Antibody Fv variants against a Pseudomonas DUF3077 domain-containing protein

The target was a DUF3077 domain-containing protein from Pseudomonas.

Target sequence: MTHSPSPIFLIAPDIDNHTLLEYACVSLASASAMASDFARDLKGPQGQVLLGIQQSIMLGELAVNRALDNLDQP

Starting Fv, numbered sequentially along each chain: VH: EVQLVESGGGLVQPGRSLRLSCAASGFTFSTYQMHWVRQVPGKGLEWVSGILLDEGNTGYVKSVKGRFTISRDNAKNSLYLQMNSLRAEDTALYYCVKDGWDEDEGRYTNSWGQGTLVTVSS VL: DIQMTQSPSTLSASVGDRVTITCRASQSILKRLAWYQQKPGKAPKFLIYKASNLARGTPSRFSGSGDGTEFSLTISSLQPDDFATYYCLELYGIVRTFGQGTKVEIK

Modelled complex:
């Protein structure tokens, strides 16, 4: 699993906001799914903390998706 | 004009490897998600793998995870699929797919290549 | 992974009919659903994105709706060119899942 920053932040300062937000939305959705899956394998307090983290990621995802929907409106 | 040209398909025995390539032109490759989708002739579509704008964000259908590796080279406008430990059920036509927001058109655009056939049989 | 259930598998209809195809997701995918049309021997054609937005070149007789887990594609008046197989695709995260497909054929 890579920890490198995305090339789009290093290369193309003129990437449109719609593309950036879509990238963020998909990345957050994927992270949320991984956190949820990992939390099922943990017991007790560690699992509960991870579920809380996943919920925070999901709220961010919803906000980004709302911003994308607003960009699609005429 | 957007062009996606797949190559690297062929007939191979189970357990062997193939590497598919997709040469892209006519758009800014580095700002689009790229995907591999396969289809057994006469059957439905199956999404196989996808990669975001960078090499670090990839996904795979469960049946190929651990065996297939998607990658991209933005400098060469190329998408790849390394397919290891091939099985008979991997036999299909493999499409290269471009997906993303087109700022000039103000809408999502999606383009498919013609496909490259992979046949895995004894 | 998200499961997509598309129905019906086959739909027999006549030119001029109103037809509706549905997809159900095993969890909310918001409006992140696309529809594709495919004819034999050809690559799939992009019809609808974000559940309801027409892609470039999609005739206005096509419409999509849905949010969350239930989605539909409607063809208001079926034309000869519309006999094809239709697929929904969820694209909630990087992993994507097609529905099983709906073949629309002449009755």

All structures and effects described here came from computer predictions, and none was confirmed by experiment.

The first variant combined H:Asp54 to Glu, L:Lys50 to Glu and L:Tyr92 to Phe (H: and L: mark the binder's heavy and light chains; unprefixed residues are the target's). H:Asp54 lay against Ser6 and Pro7 and hydrogen-bonded to Tyr23, L:Lys50 formed a salt bridge with Asp72, and L:Tyr92 rested on Ala29 and hydrogen-bonded to Glu61. Judged against the parent sequence, the best design so far, the predicted effect on binding was a large reduction. No reliable pose emerged. Placing an acid opposite Asp72 was a plausible cause, but the mutations were not separated.

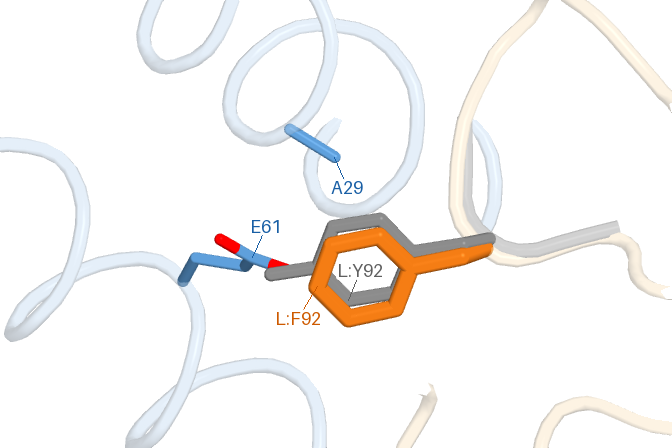
L:Tyr92 to Phe, overlaid on the parent pose near Ala29 and Glu61, with the old side chain gray, the new one orange and target residues blue. Each close-up shows one of several predicted models, with close polar atoms joined by dashes; some don't hold up in repeat predictions, and the text doesn't count them.

L:Gly93 to Ala added a methyl group in CDR-L3, where the glycine only grazed Val26, Ala29 and Ser30. The modelled complex was about as stable as before, and the parent sequence was kept. The alanine settled against Ala29 and Ser30, so there appeared to be room for a side chain but little reward for it.

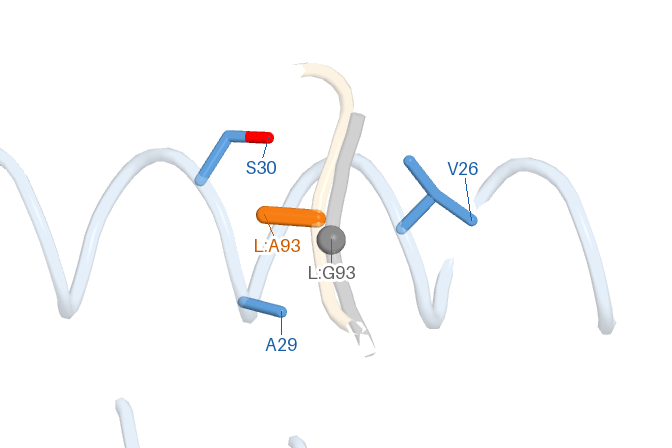
L:Gly93 to Ala, with Val26, Ala29 and Ser30.

H:Trp101 to Gly removed the CDR-H3 indole that lay against His18. With this mutation, predicted affinity fell steeply, and the binder could no longer be placed with confidence. The broad ring probably supplied important packing on His18, and glycine may also have loosened the loop.

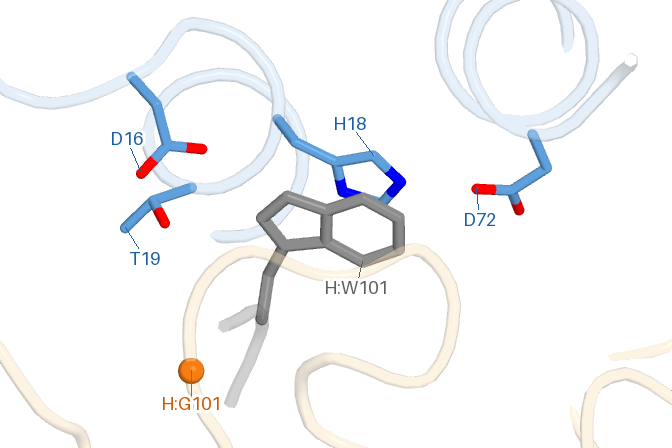
H:Trp101 to Gly, overlaid on the parent pose near Asp16, His18, Thr19 and Asp72.

Another variant carried H:Asn57 to Phe, H:Trp101 to Arg and L:Lys31 to Arg. H:Asn57 hydrogen-bonded to Tyr23, H:Trp101 covered His18, and L:Lys31 had no persistent partner. The expected effect on affinity was strongly detrimental, and the pose was again uncertain. Losing the tryptophan might have been enough, given the glycine result, although phenylalanine also could not have kept the hydrogen bond to Tyr23.

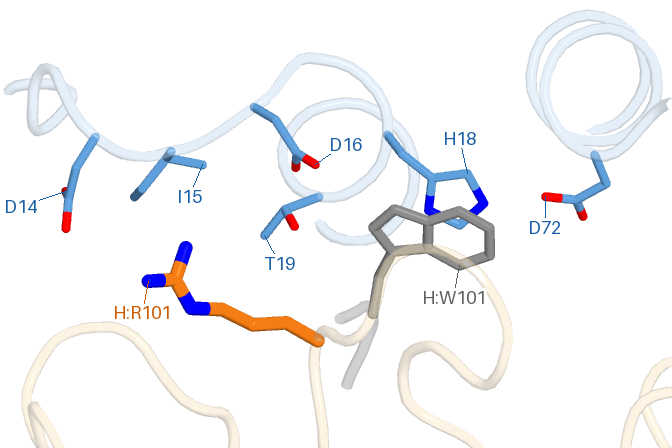
H:Trp101 to Arg, with Asp14, Ile15, Asp16, His18, Thr19 and Asp72.

H:Thr31 to Ile altered a CDR-H1 residue that leaned on Ile15, in a target loop. The effect on computed binding was neutral, and the mutation was not retained. Isoleucine made the same contact, suggesting that extra hydrophobic bulk found nothing further to bury.

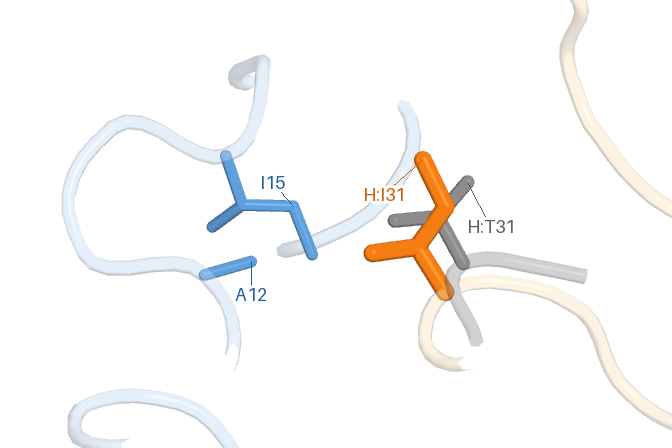
H:Thr31 to Ile, with Ala12 and Ile15.

L:Tyr92 to Ile replaced the CDR-L3 phenol that touched Ala29 and hydrogen-bonded to Glu61. The complex was predicted to be essentially unchanged, so the parent sequence stood. Isoleucine only skimmed Cys25, Val26, Ala29 and Glu61, which implied that the tyrosine's ring and hydrogen bond had contributed little.

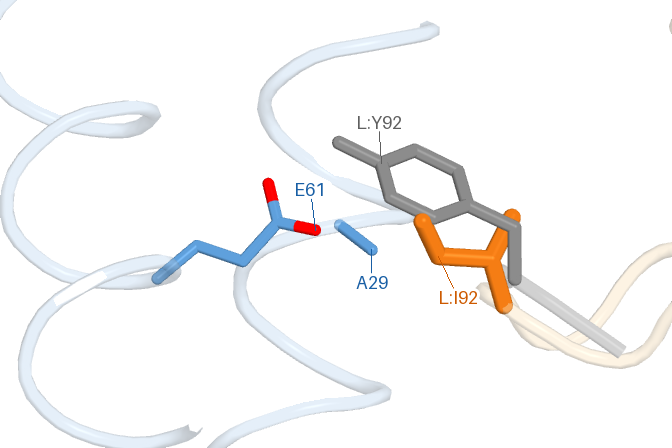
L:Tyr92 to Ile, with Ala29 and Glu61.

H:Leu53 to Ile reshaped a CDR-H2 side chain in contact with Ile8 and Tyr23. Predicted affinity was preserved, and the parent sequence stayed in place. Isoleucine held on to Tyr23 but not Ile8, so the Ile8 contact seemed dispensable.

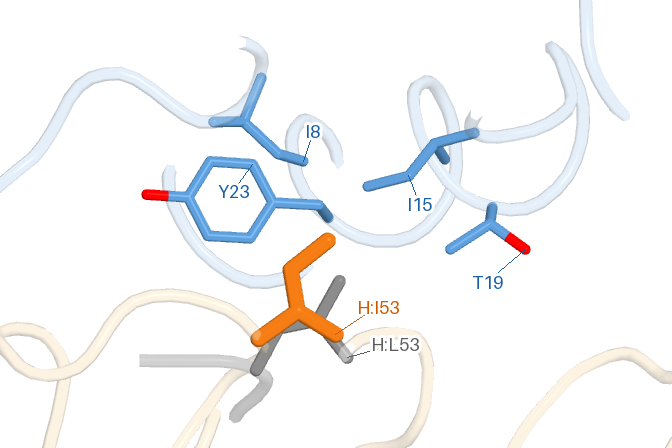
H:Leu53 to Ile, with Ile8, Ile15, Thr19 and Tyr23.

L:Arg32 to Gly deleted a CDR-L1 side chain that made only glancing contact with Cys25, Val26 and Asn65. The modelled effect on affinity was detrimental, and no dependable pose was found. Such light contacts did not explain the loss. The arginine's positive charge may have mattered near an acidic target surface, or glycine may have made the loop too flexible.

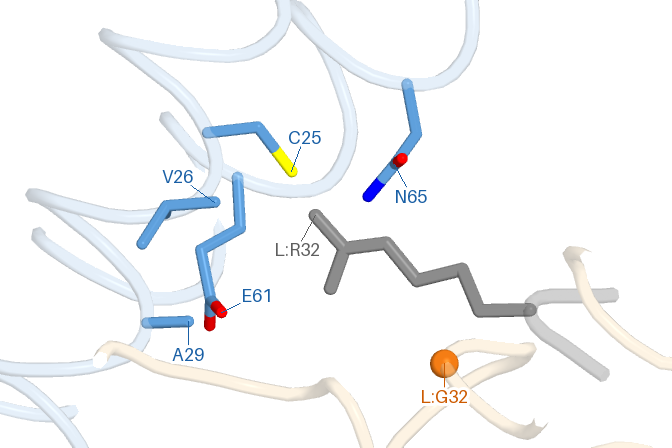
L:Arg32 to Gly, with Cys25, Val26, Ala29, Glu61 and Asn65.

H:Asp54 to Gly, L:Leu30 to Val and L:Tyr92 to Gln were made together. The original residues engaged, respectively, Ser6, Pro7 and Tyr23; Leu62 and Asn65; and Ala29 and Glu61. Relative to the parent sequence, predicted binding was reduced. H:Gly54 and L:Val30 lost steady contact with the target, L:Gln92 merely brushed Val26, Ala29 and Glu61, and H:Leu53 came away from Ile8. Shorter side chains in both chains probably thinned the interface, though no single mutation could be blamed.

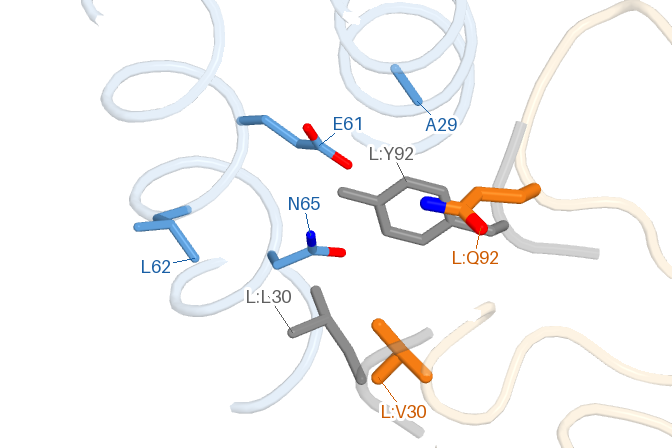
L:Tyr92 to Gln and L:Leu30 to Val, with Ala29, Glu61, Leu62 and Asn65.

L:Gly93 to Asp put an acid where glycine had lightly touched Val26, Ala29 and Ser30. Computed stability stayed about level, and the mutation was not adopted. Aspartate sat against Ala29 and Ser30 as alanine had, and H:Leu52 gained contact with Ser27. The charge was probably tolerated because those neighbors were uncharged.

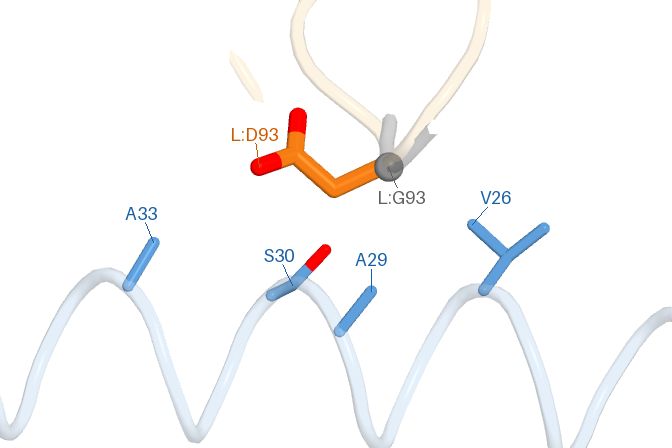
L:Gly93 to Asp, with Val26, Ala29, Ser30 and Ala33.

L:Tyr92 to Arg exchanged the ring beside Ala29, hydrogen-bonded to Glu61, for a long basic side chain. Predicted affinity climbed sharply, and this variant became the parent sequence. The arginine formed a salt bridge with Glu61. Since tyrosine and isoleucine had fared alike, the gain most likely came from pairing a positive charge with that helix glutamate, which neither neutral residue could do.

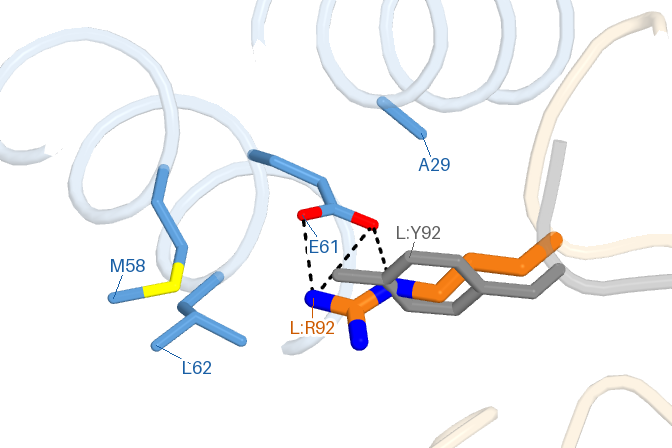
L:Tyr92 to Arg, with Ala29, Met58, Glu61 and Leu62.

H:Thr31 to Pro, H:Leu53 to Met and L:Ile94 to Val were added to the new parent sequence. There, H:Thr31 grazed Ile15 and Thr19, H:Leu53 met Ile8 and Tyr23, and L:Ile94 took part in a backbone hydrogen bond with Ser30. No appreciable effect on affinity was expected, and none of the mutations was kept. Proline just reached Thr19, methionine added Ile15 to the leucine's contacts, and valine retained the hydrogen bond. These positions seemed permissive, although opposing effects could have cancelled.

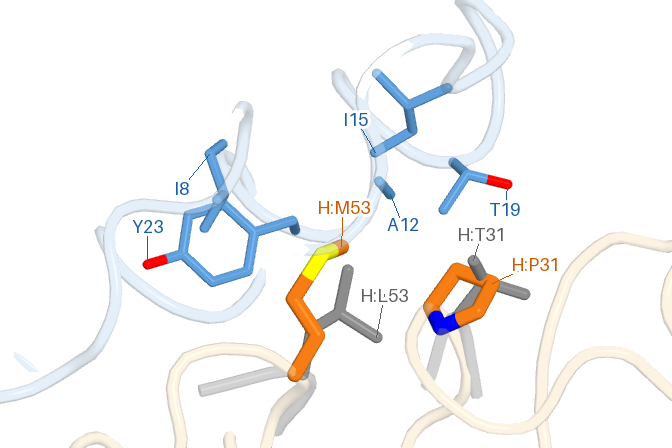
H:Leu53 to Met and H:Thr31 to Pro, with Ile8, Ala12, Ile15, Thr19 and Tyr23.

L:Arg32 to Lys shortened a residue that now rested on Cys25 and hydrogen-bonded to Asn65. Against the parent sequence, the predicted effect on binding was neutral, so arginine stayed. Lysine kept the bond to Asn65 and formed a salt bridge with Glu22, while the Cys25 contact and that of L:Leu30 with Asn65 were lost. The gains and losses may have balanced. Together with the glycine result, this suggested that either long basic residue would serve.

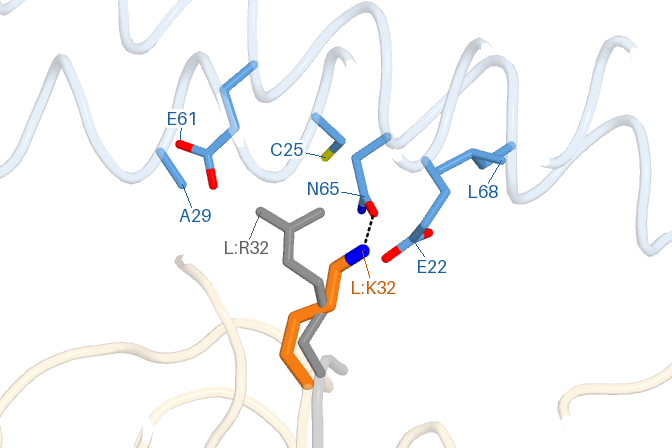
L:Arg32 to Lys, with Glu22, Cys25, Ala29, Glu61, Asn65 and Leu68.

A further variant joined H:Leu52 to Val, H:Leu53 to Ile and L:Lys50 to Arg. H:Leu52 lay across Tyr23 and Val26, H:Leu53 touched Ile8 and Tyr23, and L:Lys50 in CDR-L2 paired with Asp72. The combination was predicted to destabilize the complex. L:Arg50 bridged Asp69 and Asp72, lay against Leu68 and hydrogen-bonded to its backbone, and L:Leu30 reached Glu61. However, H:Val52 lost Val26, H:Ile53 traded Ile8 for Pro7, H:Asp54 left Tyr23, and the bond between L:Ile94 and Ser30 disappeared. The losses along the Tyr23 helix may have outweighed the arginine's gains, but the individual effects remained unresolved.

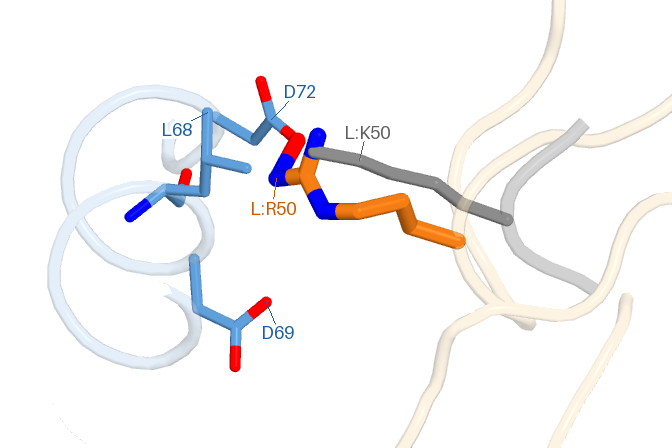
L:Lys50 to Arg, with Leu68, Asp69 and Asp72.

H:Gln33 to His, H:Leu52 to Met and L:Arg92 to Phe were tested as a set. H:Gln33 skimmed Glu22 and Val26, H:Leu52 covered Tyr23 and Val26, and L:Arg92 held the salt bridge with Glu61. Modelled affinity dropped a long way. Histidine still grazed Glu22 and methionine kept the leucine's contacts, but phenylalanine simply lay against Ala29 and Glu61, and L:Ile94 lost its bond to Ser30. Removal of the salt bridge was the likeliest cause, given the earlier gain from arginine, though it was not isolated here.

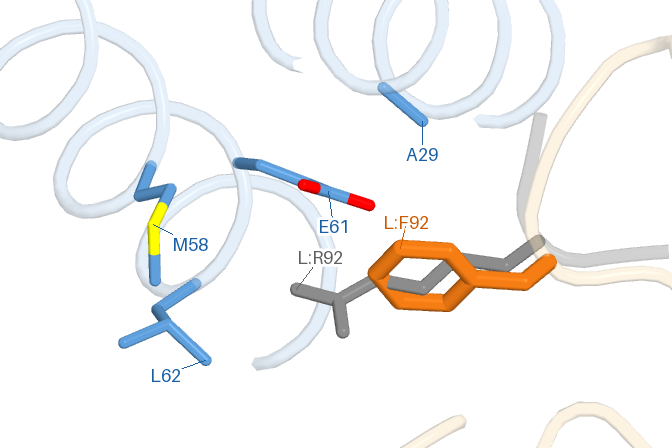
L:Arg92 to Phe, with Ala29, Met58, Glu61 and Leu62.

L:Gly93 to Asn introduced an amide at the glycine that lightly touched Val26, Ala29 and Ser30. Little or no effect on affinity was predicted, and the parent sequence was retained. Asparagine contacted Ala29 and Ser30, as alanine and aspartate had, so the site appeared indifferent to the polarity of a small side chain.

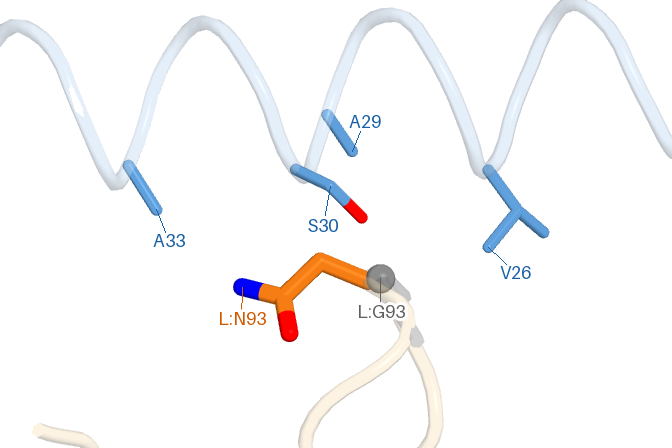
L:Gly93 to Asn, with Val26, Ala29, Ser30 and Ala33.

H:Ser30 to Ile was combined with L:Arg32 to Lys and L:Gly93 to Ala. H:Ser30 had no lasting target contact, L:Arg32 touched Cys25 and hydrogen-bonded to Asn65, and L:Gly93 grazed Val26, Ala29 and Ser30. Judged against the parent sequence, computed binding improved, and all of these mutations were carried forward. H:Ile30 just reached Ala12, L:Lys32 bonded to Glu22 and Asn65, and L:Ala93 sat against Ala29 and Ser30, while L:Leu30 lost Asn65. Each light-chain mutation had been neutral alone, the alanine on the earlier parent, and the isoleucine was never tested separately. Small contributions may have added up, but none could be given the credit.

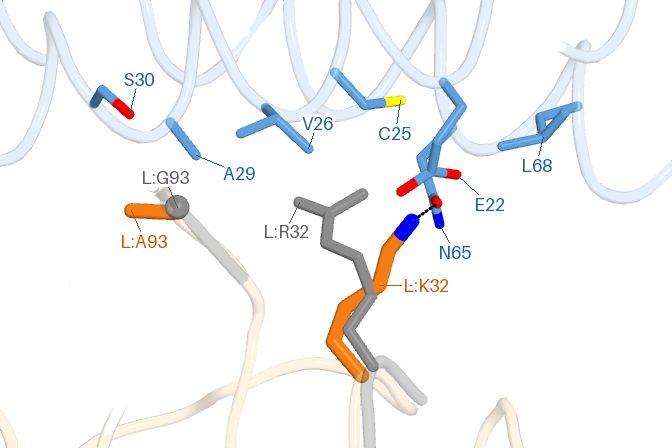
L:Arg32 to Lys and L:Gly93 to Ala, with Glu22, Cys25, Val26, Ala29, Ser30, Asn65 and Leu68.

That variant was the best overall. It differed from the start by H:Ser30 to Ile, L:Arg32 to Lys, L:Tyr92 to Arg and L:Gly93 to Ala, and it was predicted to bind far better, with a confidently modelled interface.

Final sequence: VH: EVQLVESGGGLVQPGRSLRLSCAASGFTFITYQMHWVRQVPGKGLEWVSGILLDEGNTGYVKSVKGRFTISRDNAKNSLYLQMNSLRAEDTALYYCVKDGWDEDEGRYTNSWGQGTLVTVSS VL: DIQMTQSPSTLSASVGDRVTITCRASQSILKKLAWYQQKPGKAPKFLIYKASNLARGTPSRFSGSGDGTEFSLTISSLQPDDFATYYCLELRAIVRTFGQGTKVEIK

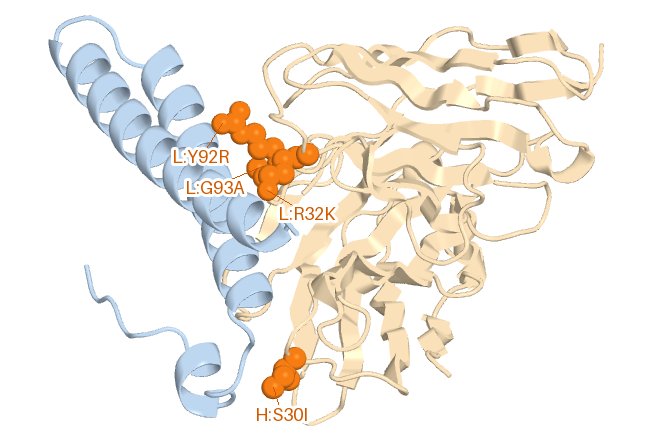
The whole final complex, with the target pale blue, the binder pale orange and side chains that differ from the start as orange spheres.

Overall, the predictions favored a light chain that met the target's acidic helix residues with positive charge. The clearest case was arginine at L:92, opposite Glu61. A long basic residue suited L:32, near Glu22 and Asn65, and the final design kept L:Lys50 against Asp72. On the heavy chain, the predictions favored tryptophan at H:101 against His18, while H:Tyr108, which was never varied, also touched His18 and hydrogen-bonded to Glu22. Tyr23 was held by hydrophobic side chains at H:52 and H:53 and a hydrogen bond from H:Asp54. L:Leu30 on Leu62 and the backbone bond between L:Ile94 and Ser30 rounded out the interface.

The models tolerated conservative changes at H:31 and H:53 and small side chains at L:93, but none of these helped alone. They disfavored glycine at H:101 or L:32, and giving up the positive charge at L:92. An acid at L:50 and shorter side chains at H:52, H:54 or L:30 also looked worth avoiding, although that evidence came only from combined mutations.